# Nanobody design against a ribonuclease P protein component

The target is the ribonuclease P protein component from Methylobacteriaceae.

Target sequence: MSVQRLLKRADFVAAARGRRFHTERMTVQGLRAPVDVPERGLRLGLTLTKKVGHATERNRIRRRLRAAAAVALPPFSSHPIDIVVIGRREAIACPFPILIEDLSRALASVTRPAADGSRGGGGRRSGSRADSLRGDDA

Starting nanobody, numbered sequentially along the chain: EVQLQASGGGLVQPGGSLRLSCAASGITSSILWTSWYRQAPGKQREVVATILSNGDTTYQDSVEGRFTISRDMAKNTVYLQMNSLKPEDTAVYFCNALNISSGVTQYWGQGTQVTVSS

In silico complex, binder last:
């Protein structure tokens, strides 16, 4: 099982049009591949919000998220989807299992099939707004 | 610390059904997810279905609508109900679990053969 990396800036930008899932530590975007693009599996992009901190702190968050993704992605690796994980500062020191749990829940959410009206209006777990850091979702 | 035992494979005709079982024993309270993988001869192992501790599920596109993953909490067993089986589903099926108790550890069960053939 292999997971490819997103490399092109355009692909990172495009992923913002997909589904998203927010936690206190990250935002995860998922954009499914078009039906006519065969053999595109799961591709992973990793980025950080601009307000995260200095290079050392950014590198630590990036390493932690990449390590967590290596654990959390395999169950979802068969989906033809572009995943962008946008790290937040809160990812720097939280327990590692929490990052894995965040990613697993986010991946389950953004990979949900679009069989029925699950377009843009899809469930708002950690909230569309106010209390996203509480992780309230249904 | 966790042991997984997969069972339920067999030979069936196209269109048939099978139910695979993955029984977990040991310290199972911190399992975050349980997955079924499969590997056909000469191919790489691929994930088929996963169930998270909160009940969320995900499926490979090729099995969506045909396979259902579920869990019996009382028996610590995860099932894969496989309906409308096709020759392409022929593979050895493995269950896998991620435990996040004191560390992050994956466990694998033995494979169980599924063969779909006339």
């Amino acid at each position: 099982m292999s997971v490819q990396r997103l490399l092109k800036r355009a692909d990172f930008v495009a992923a913002a049009r997909g589904r998203r899932f927010h936690t206190e530590r990250m935002t995860v975007q998922g954009l499914r591949a078009p039906v006519d693009v065969p053999e595109r599996g799961l591709r992973l992009g990793l980025t950080l919000t601009k307000k995260v901190g200095h290079a050392t702190e950014r590198n630590r968050i990036r390493r932690r998220l990449r390590a967590a993704a290596a654990v959390a992605l395999p169950p979802f690796s068969s989906h033809p989807i572009d995943i962008v994980v946008i790290g937040r500062r809160e990812a720097i020191a939280c327990p590692f299992p929490i990052l894995i749990e965040d990613l697993s829940r986010a991946l389950a959410s953004v990979t949900r099939p679009a069989a029925d009206g699950s377009r843009g209006g899809g469930g708002r777990r950690s909230g569309s707004r106010a209390d996203s850091l509480r992780g309230d979702d249904a | 610390e966790v042991q997984l035992q997969a069972s339920g494979g067999g030979l069936v005709q196209p269109g048939g059904s099978l139910r695979l079982s993955c029984a977990a024993s040991g310290i199972t309270s911190s399992i975050l997810w349980t997955s079924w993988y499969r590997q056909a001869p000469g191919k790489q192992r691929e994930v088929v279905a996963t169930i998270l501790s909160n009940g969320d599920t995900t499926y490979q596109d090729s099995v969506e609508g045909r396979f259902t993953i579920s869990r019996d909490m009382a028996k610590n067993t995860v099932y894969l109900q496989m309906n409308s089986l096709k020759p392409e589903d022929t593979a050895v099926y493995f269950c896998n679990a991620l435990n996040i108790s004191s560390g992050v550890t994956q466990y694998w069960g033995q494979g169980t053969q599924v063969t779909v053939s006339s």

All structures and effects described here are computed, and none has been confirmed by experiment.

## Step 1: V104I

What happens when V104, in the binder's CDR3, grows into isoleucine?

Result: V104I is a predicted gain, and this design becomes the template, the running best against which the next step is judged. Valine rests against a hydrophobic patch formed by target V71, F96 and I100, and isoleucine keeps the same partners. It is also branched at the beta carbon but has an extra methylene, so it probably fills the patch more fully.

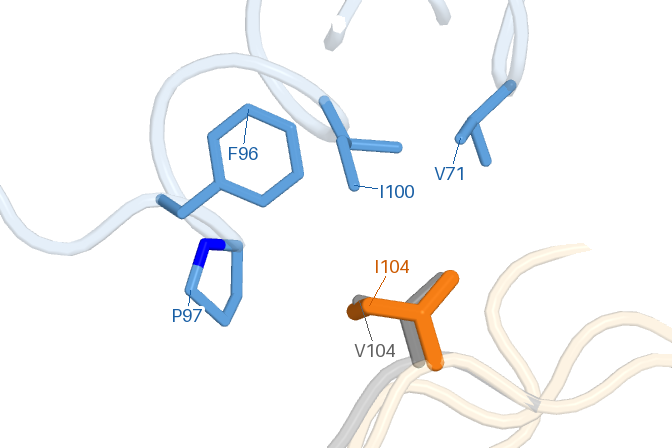
V104I beside target V71, F96, P97 and I100, with the old side chain gray, the new one orange and target residues blue, as in the other close-ups. These views use one predicted model apiece and draw its polar contacts as dashes; the text follows the consensus of the predictions, so the two can differ.

## Step 2: T58K

How does the binder fare with lysine in place of T58 in CDR2?

Result: T58K brings a large predicted loss, and the template stands. Threonine lies against target F76 and forms a hydrogen bond to target H79. The lysine variant cannot be placed reliably on the target, so its contacts are unknown. A long, charged side chain may fit poorly where a short hydroxyl-bearing one sat.

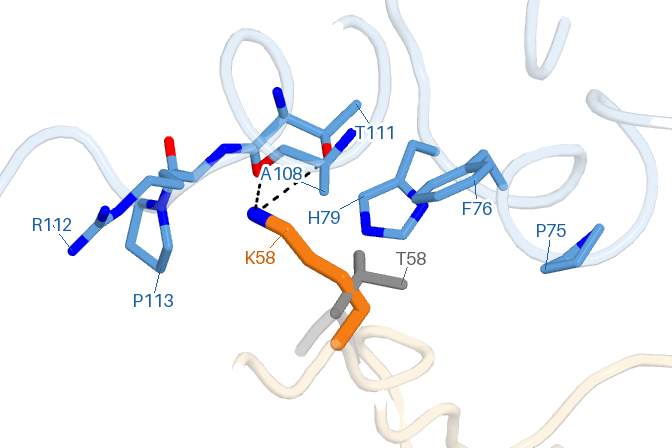
T58K with target P75, F76, H79, A108, T111, R112 and P113.

## Step 3: T58L

And what if binder position 58 takes an uncharged leucine?

Result: Predicted affinity is far lower with T58L, so threonine stays. Leucine touches target F76 and H79 but cannot make threonine's hydrogen bond. Elsewhere, binder D56 loses contact with target A108, and binder Q60 with target S78. This suggests that the added bulk displaces the neighboring stretch of the binder.

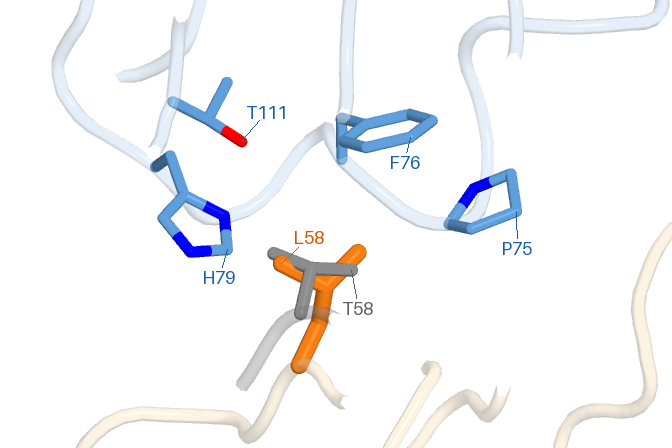
T58L with target P75, F76, H79 and T111.

## Step 4: T58R

What does arginine, a long hydrogen-bond donor, do at the same position?

Result: T58R is strongly disfavored by the calculation and is dropped. Arginine reaches target F76, H79, A108, T111 and R112, forming hydrogen bonds to T111 and the backbone of A108. Yet the hydrogen bond from position 58 to target H79 disappears, as does the one from the backbone of binder Y59. Binder L52 shifts from target S104 toward A108, and binder D56 loses its contact there.

A side chain can thus gain partners while unsettling its neighbors. Lysine, leucine and arginine differ in chemistry but are all larger than threonine, so limited room is a plausible common cause.

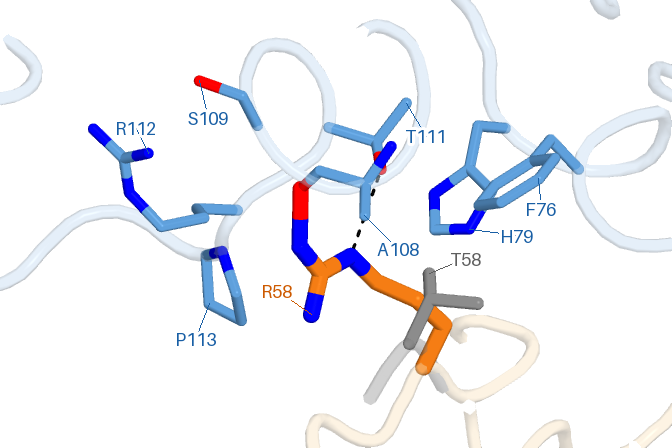
T58R with target F76, H79, A108, S109, T111, R112 and P113.

## Step 5: L32E

What follows from replacing L32, in the binder's CDR1, with glutamate?

Result: L32E is predicted to be deleterious, and leucine is kept. Leucine leans on target I100 and E101. Glutamate loses the I100 contact and brings its negative charge close to that of E101. Lost hydrophobic contact and charge repulsion probably both contribute.

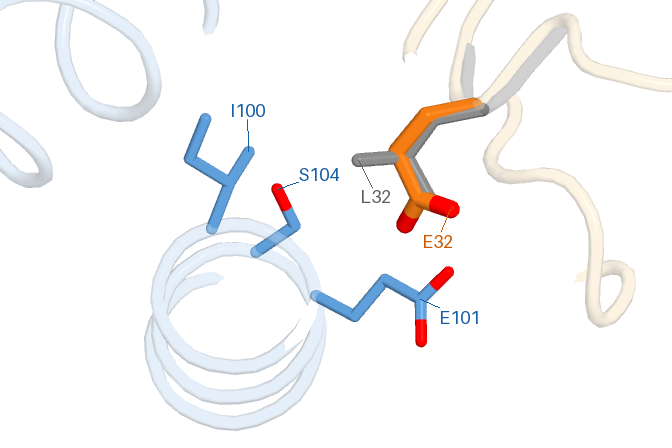
L32E with target I100, E101 and S104.

## Step 6: L32D

How does the shorter acid, aspartate, compare with leucine at binder position 32?

Result: The predicted loss with L32D is large, and the template is unchanged. No dependable binding arrangement emerges for this variant. By inference from glutamate, aspartate would also put a negative charge near target E101, with even less hydrocarbon to offer target I100.

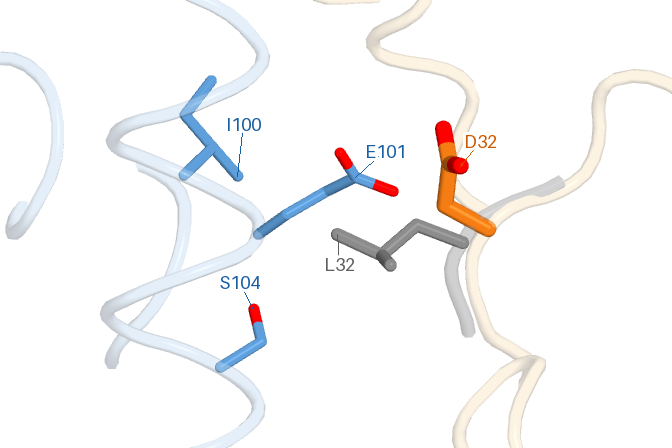
L32D laid onto the earlier design's pose, with target I100, E101 and S104.

## Step 7: S53R

What is the effect of exchanging S53, in the binder's CDR2, for arginine?

Result: Predicted affinity is higher with S53R, which joins V104I in the template. Serine has no consistent contact with the target, whereas arginine forms a salt bridge with target E101. The same carboxylate that lay near the acid in step 5 now has an oppositely charged partner. Binder W33 also picks up contacts with target V71, A72 and I100, so some of the benefit may come from a closer fit nearby.

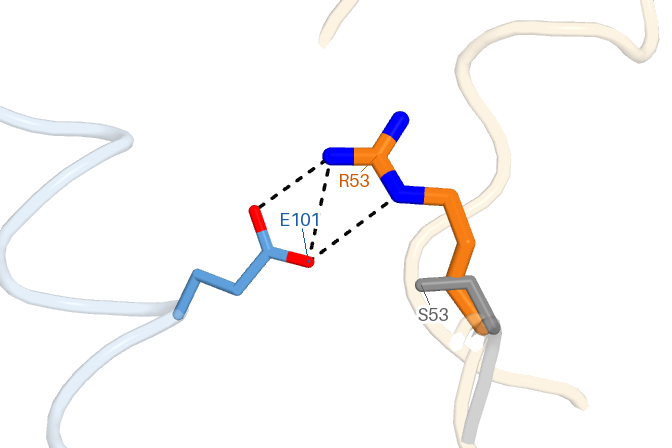
S53R with target E101.

## Step 8: I100F

What changes when the binder's I100, in CDR3, becomes phenylalanine?

Result: I100F is predicted to be neutral, and isoleucine remains. Isoleucine touches target P97, while the aromatic ring extends to target F96 and I100 as well. At the same time, binder I104 loses its contact with target I100. The two binder side chains seem to share one hydrophobic surface, so what one gains may be offset by what the other gives up.

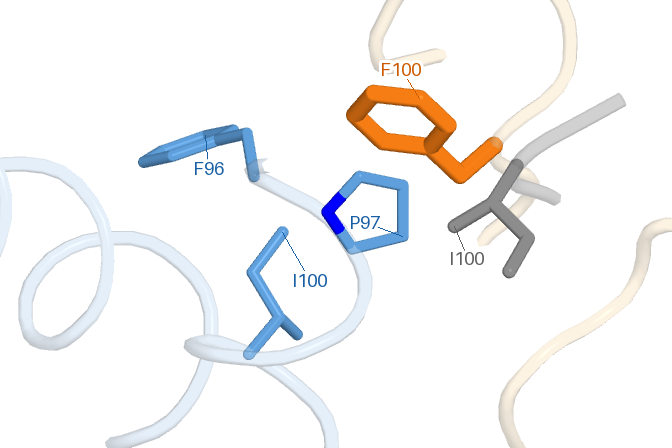
Binder I100F with target F96, P97 and I100.

## Step 9: S35D/D56R

What comes of pairing S35D in the binder's CDR1 with D56R in its CDR2?

Result: S35D/D56R is predicted to be strongly deleterious, and neither replacement is retained. In the template, S35 only grazes target P75, and D56 lies against target A108. The variant has no reliably modelled position on the target. Aspartate may be costly to bury near a proline, or arginine may sit badly on this basic protein, but the paired replacements cannot be judged separately.

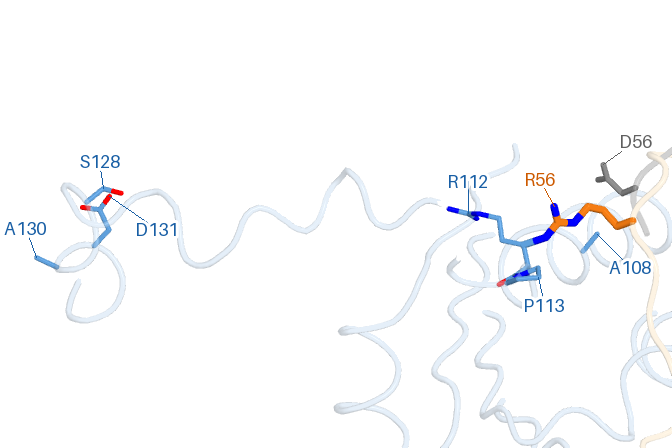
The D56R replacement with target A108, R112, P113, S128, A130 and D131.

## Step 10: W33I/T58S

What happens when two binder side chains shrink together, W33 in CDR1 to isoleucine and T58 in CDR2 to serine?

Result: W33I/T58S is favored by the calculation, and both replacements enter the template. Tryptophan spans target V71, A72, P75, I100 and S104, of which isoleucine keeps only P75 and S104. Serine preserves threonine's contact with target F76 and its hydrogen bond to H79, and adds a hydrogen bond to target T111.

The surroundings change too. Binder V47, in the framework, now touches target S78 and makes a backbone hydrogen bond with it. Binder T50 gains a hydrogen bond to the backbone of target P75, while binder D56 eases away from target A108. Smaller side chains may let the target loop from P75 to H79 settle closer. That would fit steps 2 to 4, although neither replacement can be credited alone.

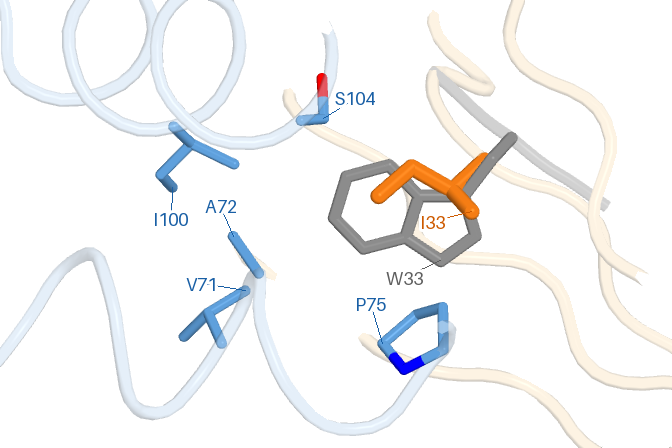
The W33I replacement with target V71, A72, P75, I100 and S104.

## Step 11: G103R

How does the design respond to arginine in place of G103 in the binder's CDR3?

Result: Predicted affinity is essentially unchanged by G103R, so glycine stays. Neither residue makes a lasting contact with the target. Although this position is next to binder I104, the added side chain probably faces solvent.

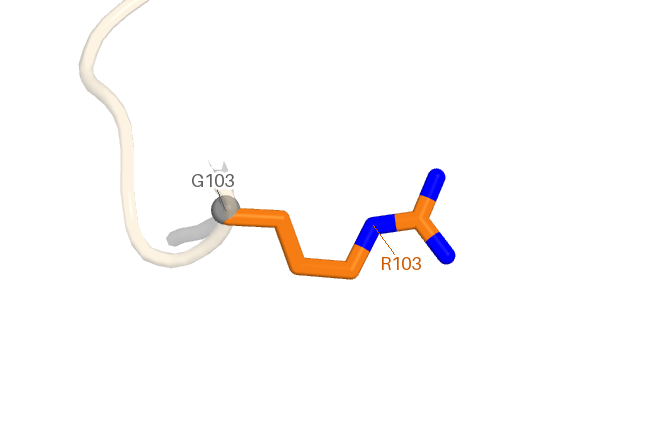
G103R, with no target residue close enough to be drawn.

## Step 12: D56E

What does lengthening the binder's D56 to glutamate do?

Result: The calculation is indifferent to D56E, and the template keeps aspartate. Both acids merely brush target A108. The replacement preserves the charge, and its extra reach finds no new partner.

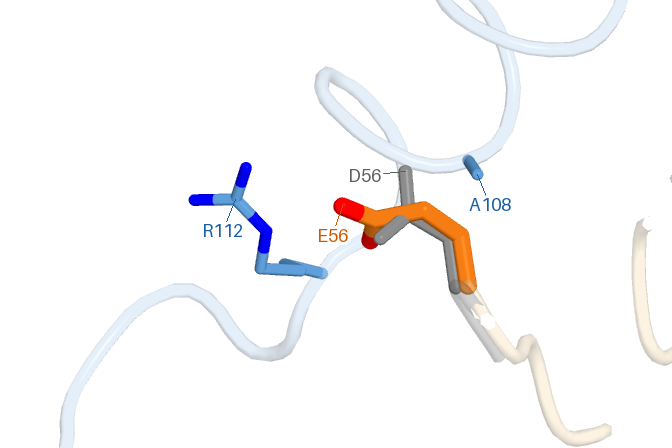
D56E with target A108 and R112.

## Step 13: L52Y/I104L

What is the outcome of combining L52Y in the binder's CDR2 with I104L in its CDR3?

Result: L52Y/I104L gives a large predicted loss and is set aside. In the template, L52 rests on target S104 and R105, and I104 covers target V71, F96 and I100. The variant's placement is too uncertain to show what becomes of these contacts. Tyrosine may be too bulky against the target helix, or leucine's different branching may suit the hydrophobic patch less well. Either or both could be responsible.

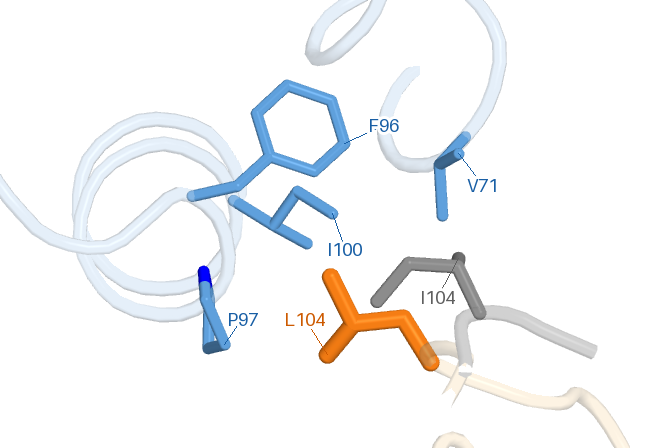
The I104L replacement with target V71, F96, P97 and I100.

## Step 14: T57V

What if T57, in the binder's CDR2, trades its hydroxyl for a methyl and becomes valine?

Result: T57V yields no clear predicted gain or loss, and threonine is retained. The two residues are similar in shape, and each has only marginal contact with target A108. Polarity appears to matter little here.

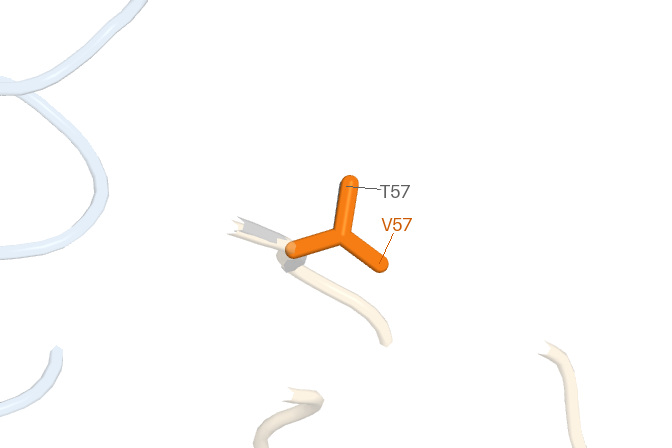
T57V, with no target residue close enough to be drawn.

## Step 15: S102R/T105R

What do two arginines, replacing S102 and T105 in the binder's CDR3, do to the design?

Result: S102R/T105R is predicted to be neutral and is not carried forward. Neither position engages the target steadily, before or after. As in step 11, positive charge without a partner seems to add nothing.

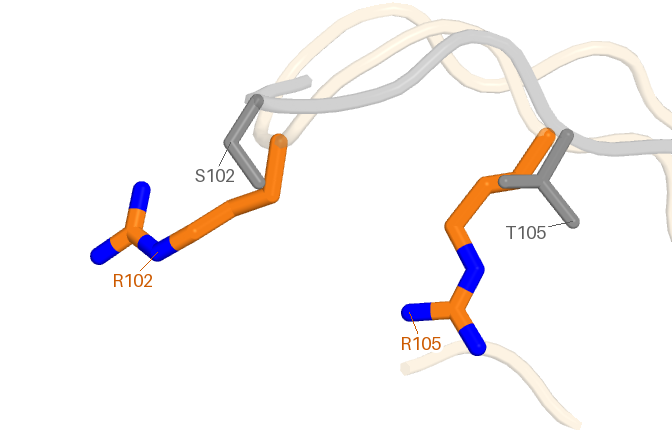
S102R/T105R, with no target residue close enough to be drawn.

## The resulting design

The best design is the template from step 10, carrying W33I/S53R/T58S/V104I. Its interface is modelled with confidence, and its predicted affinity is far higher than that of the starting nanobody.

Final sequence: EVQLQASGGGLVQPGGSLRLSCAASGITSSILITSWYRQAPGKQREVVATILRNGDTSYQDSVEGRFTISRDMAKNTVYLQMNSLKPEDTAVYFCNALNISSGITQYWGQGTQVTVSS

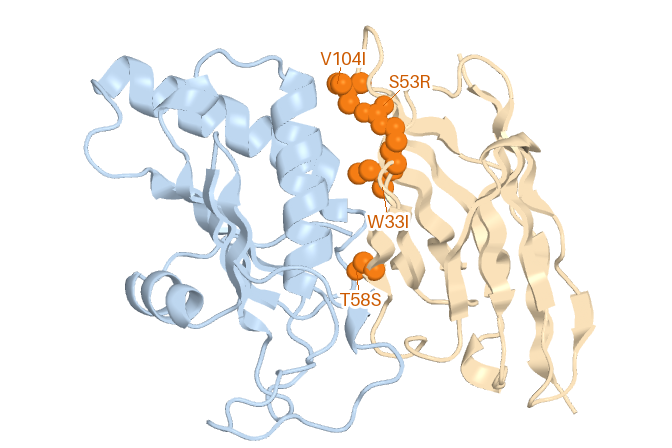
The whole final complex, with the target pale blue, the binder pale orange and the side chains that differ from the start as orange spheres.

## What this target wants from a binder

On the target's helical surface, the predictions favor aliphatic side chains. Binder I104 covers target V71, F96 and I100, where isoleucine is preferred to valine. It is flanked by binder L98 against target V71 and binder I100 against target P97, where phenylalanine offers no advantage. Binder L32 meets target I100 and E101, and binder L52 meets target S104 and R105.

Along the target loop from P75 to H79, the predictions favor compact residues and hydrogen bonds. Binder position 58 suits a small hydroxyl-bearing side chain, with S58 alongside I33 the best combination tried. Binder T50 and the backbones of V47 and Y59 supply further hydrogen bonds, while binder Q60 touches target S78 and binder E64 touches target P113.

Charge is favored where it has a partner, as with binder R53 and target E101. Binder D61 likewise pairs with target R32. Arginines at binder positions 102, 103 and 105, and conservative replacements at 56 and 57, make little predicted difference. The calculation advises against acids at binder position 32, larger side chains at 58, and the combinations S35D/D56R and L52Y/I104L.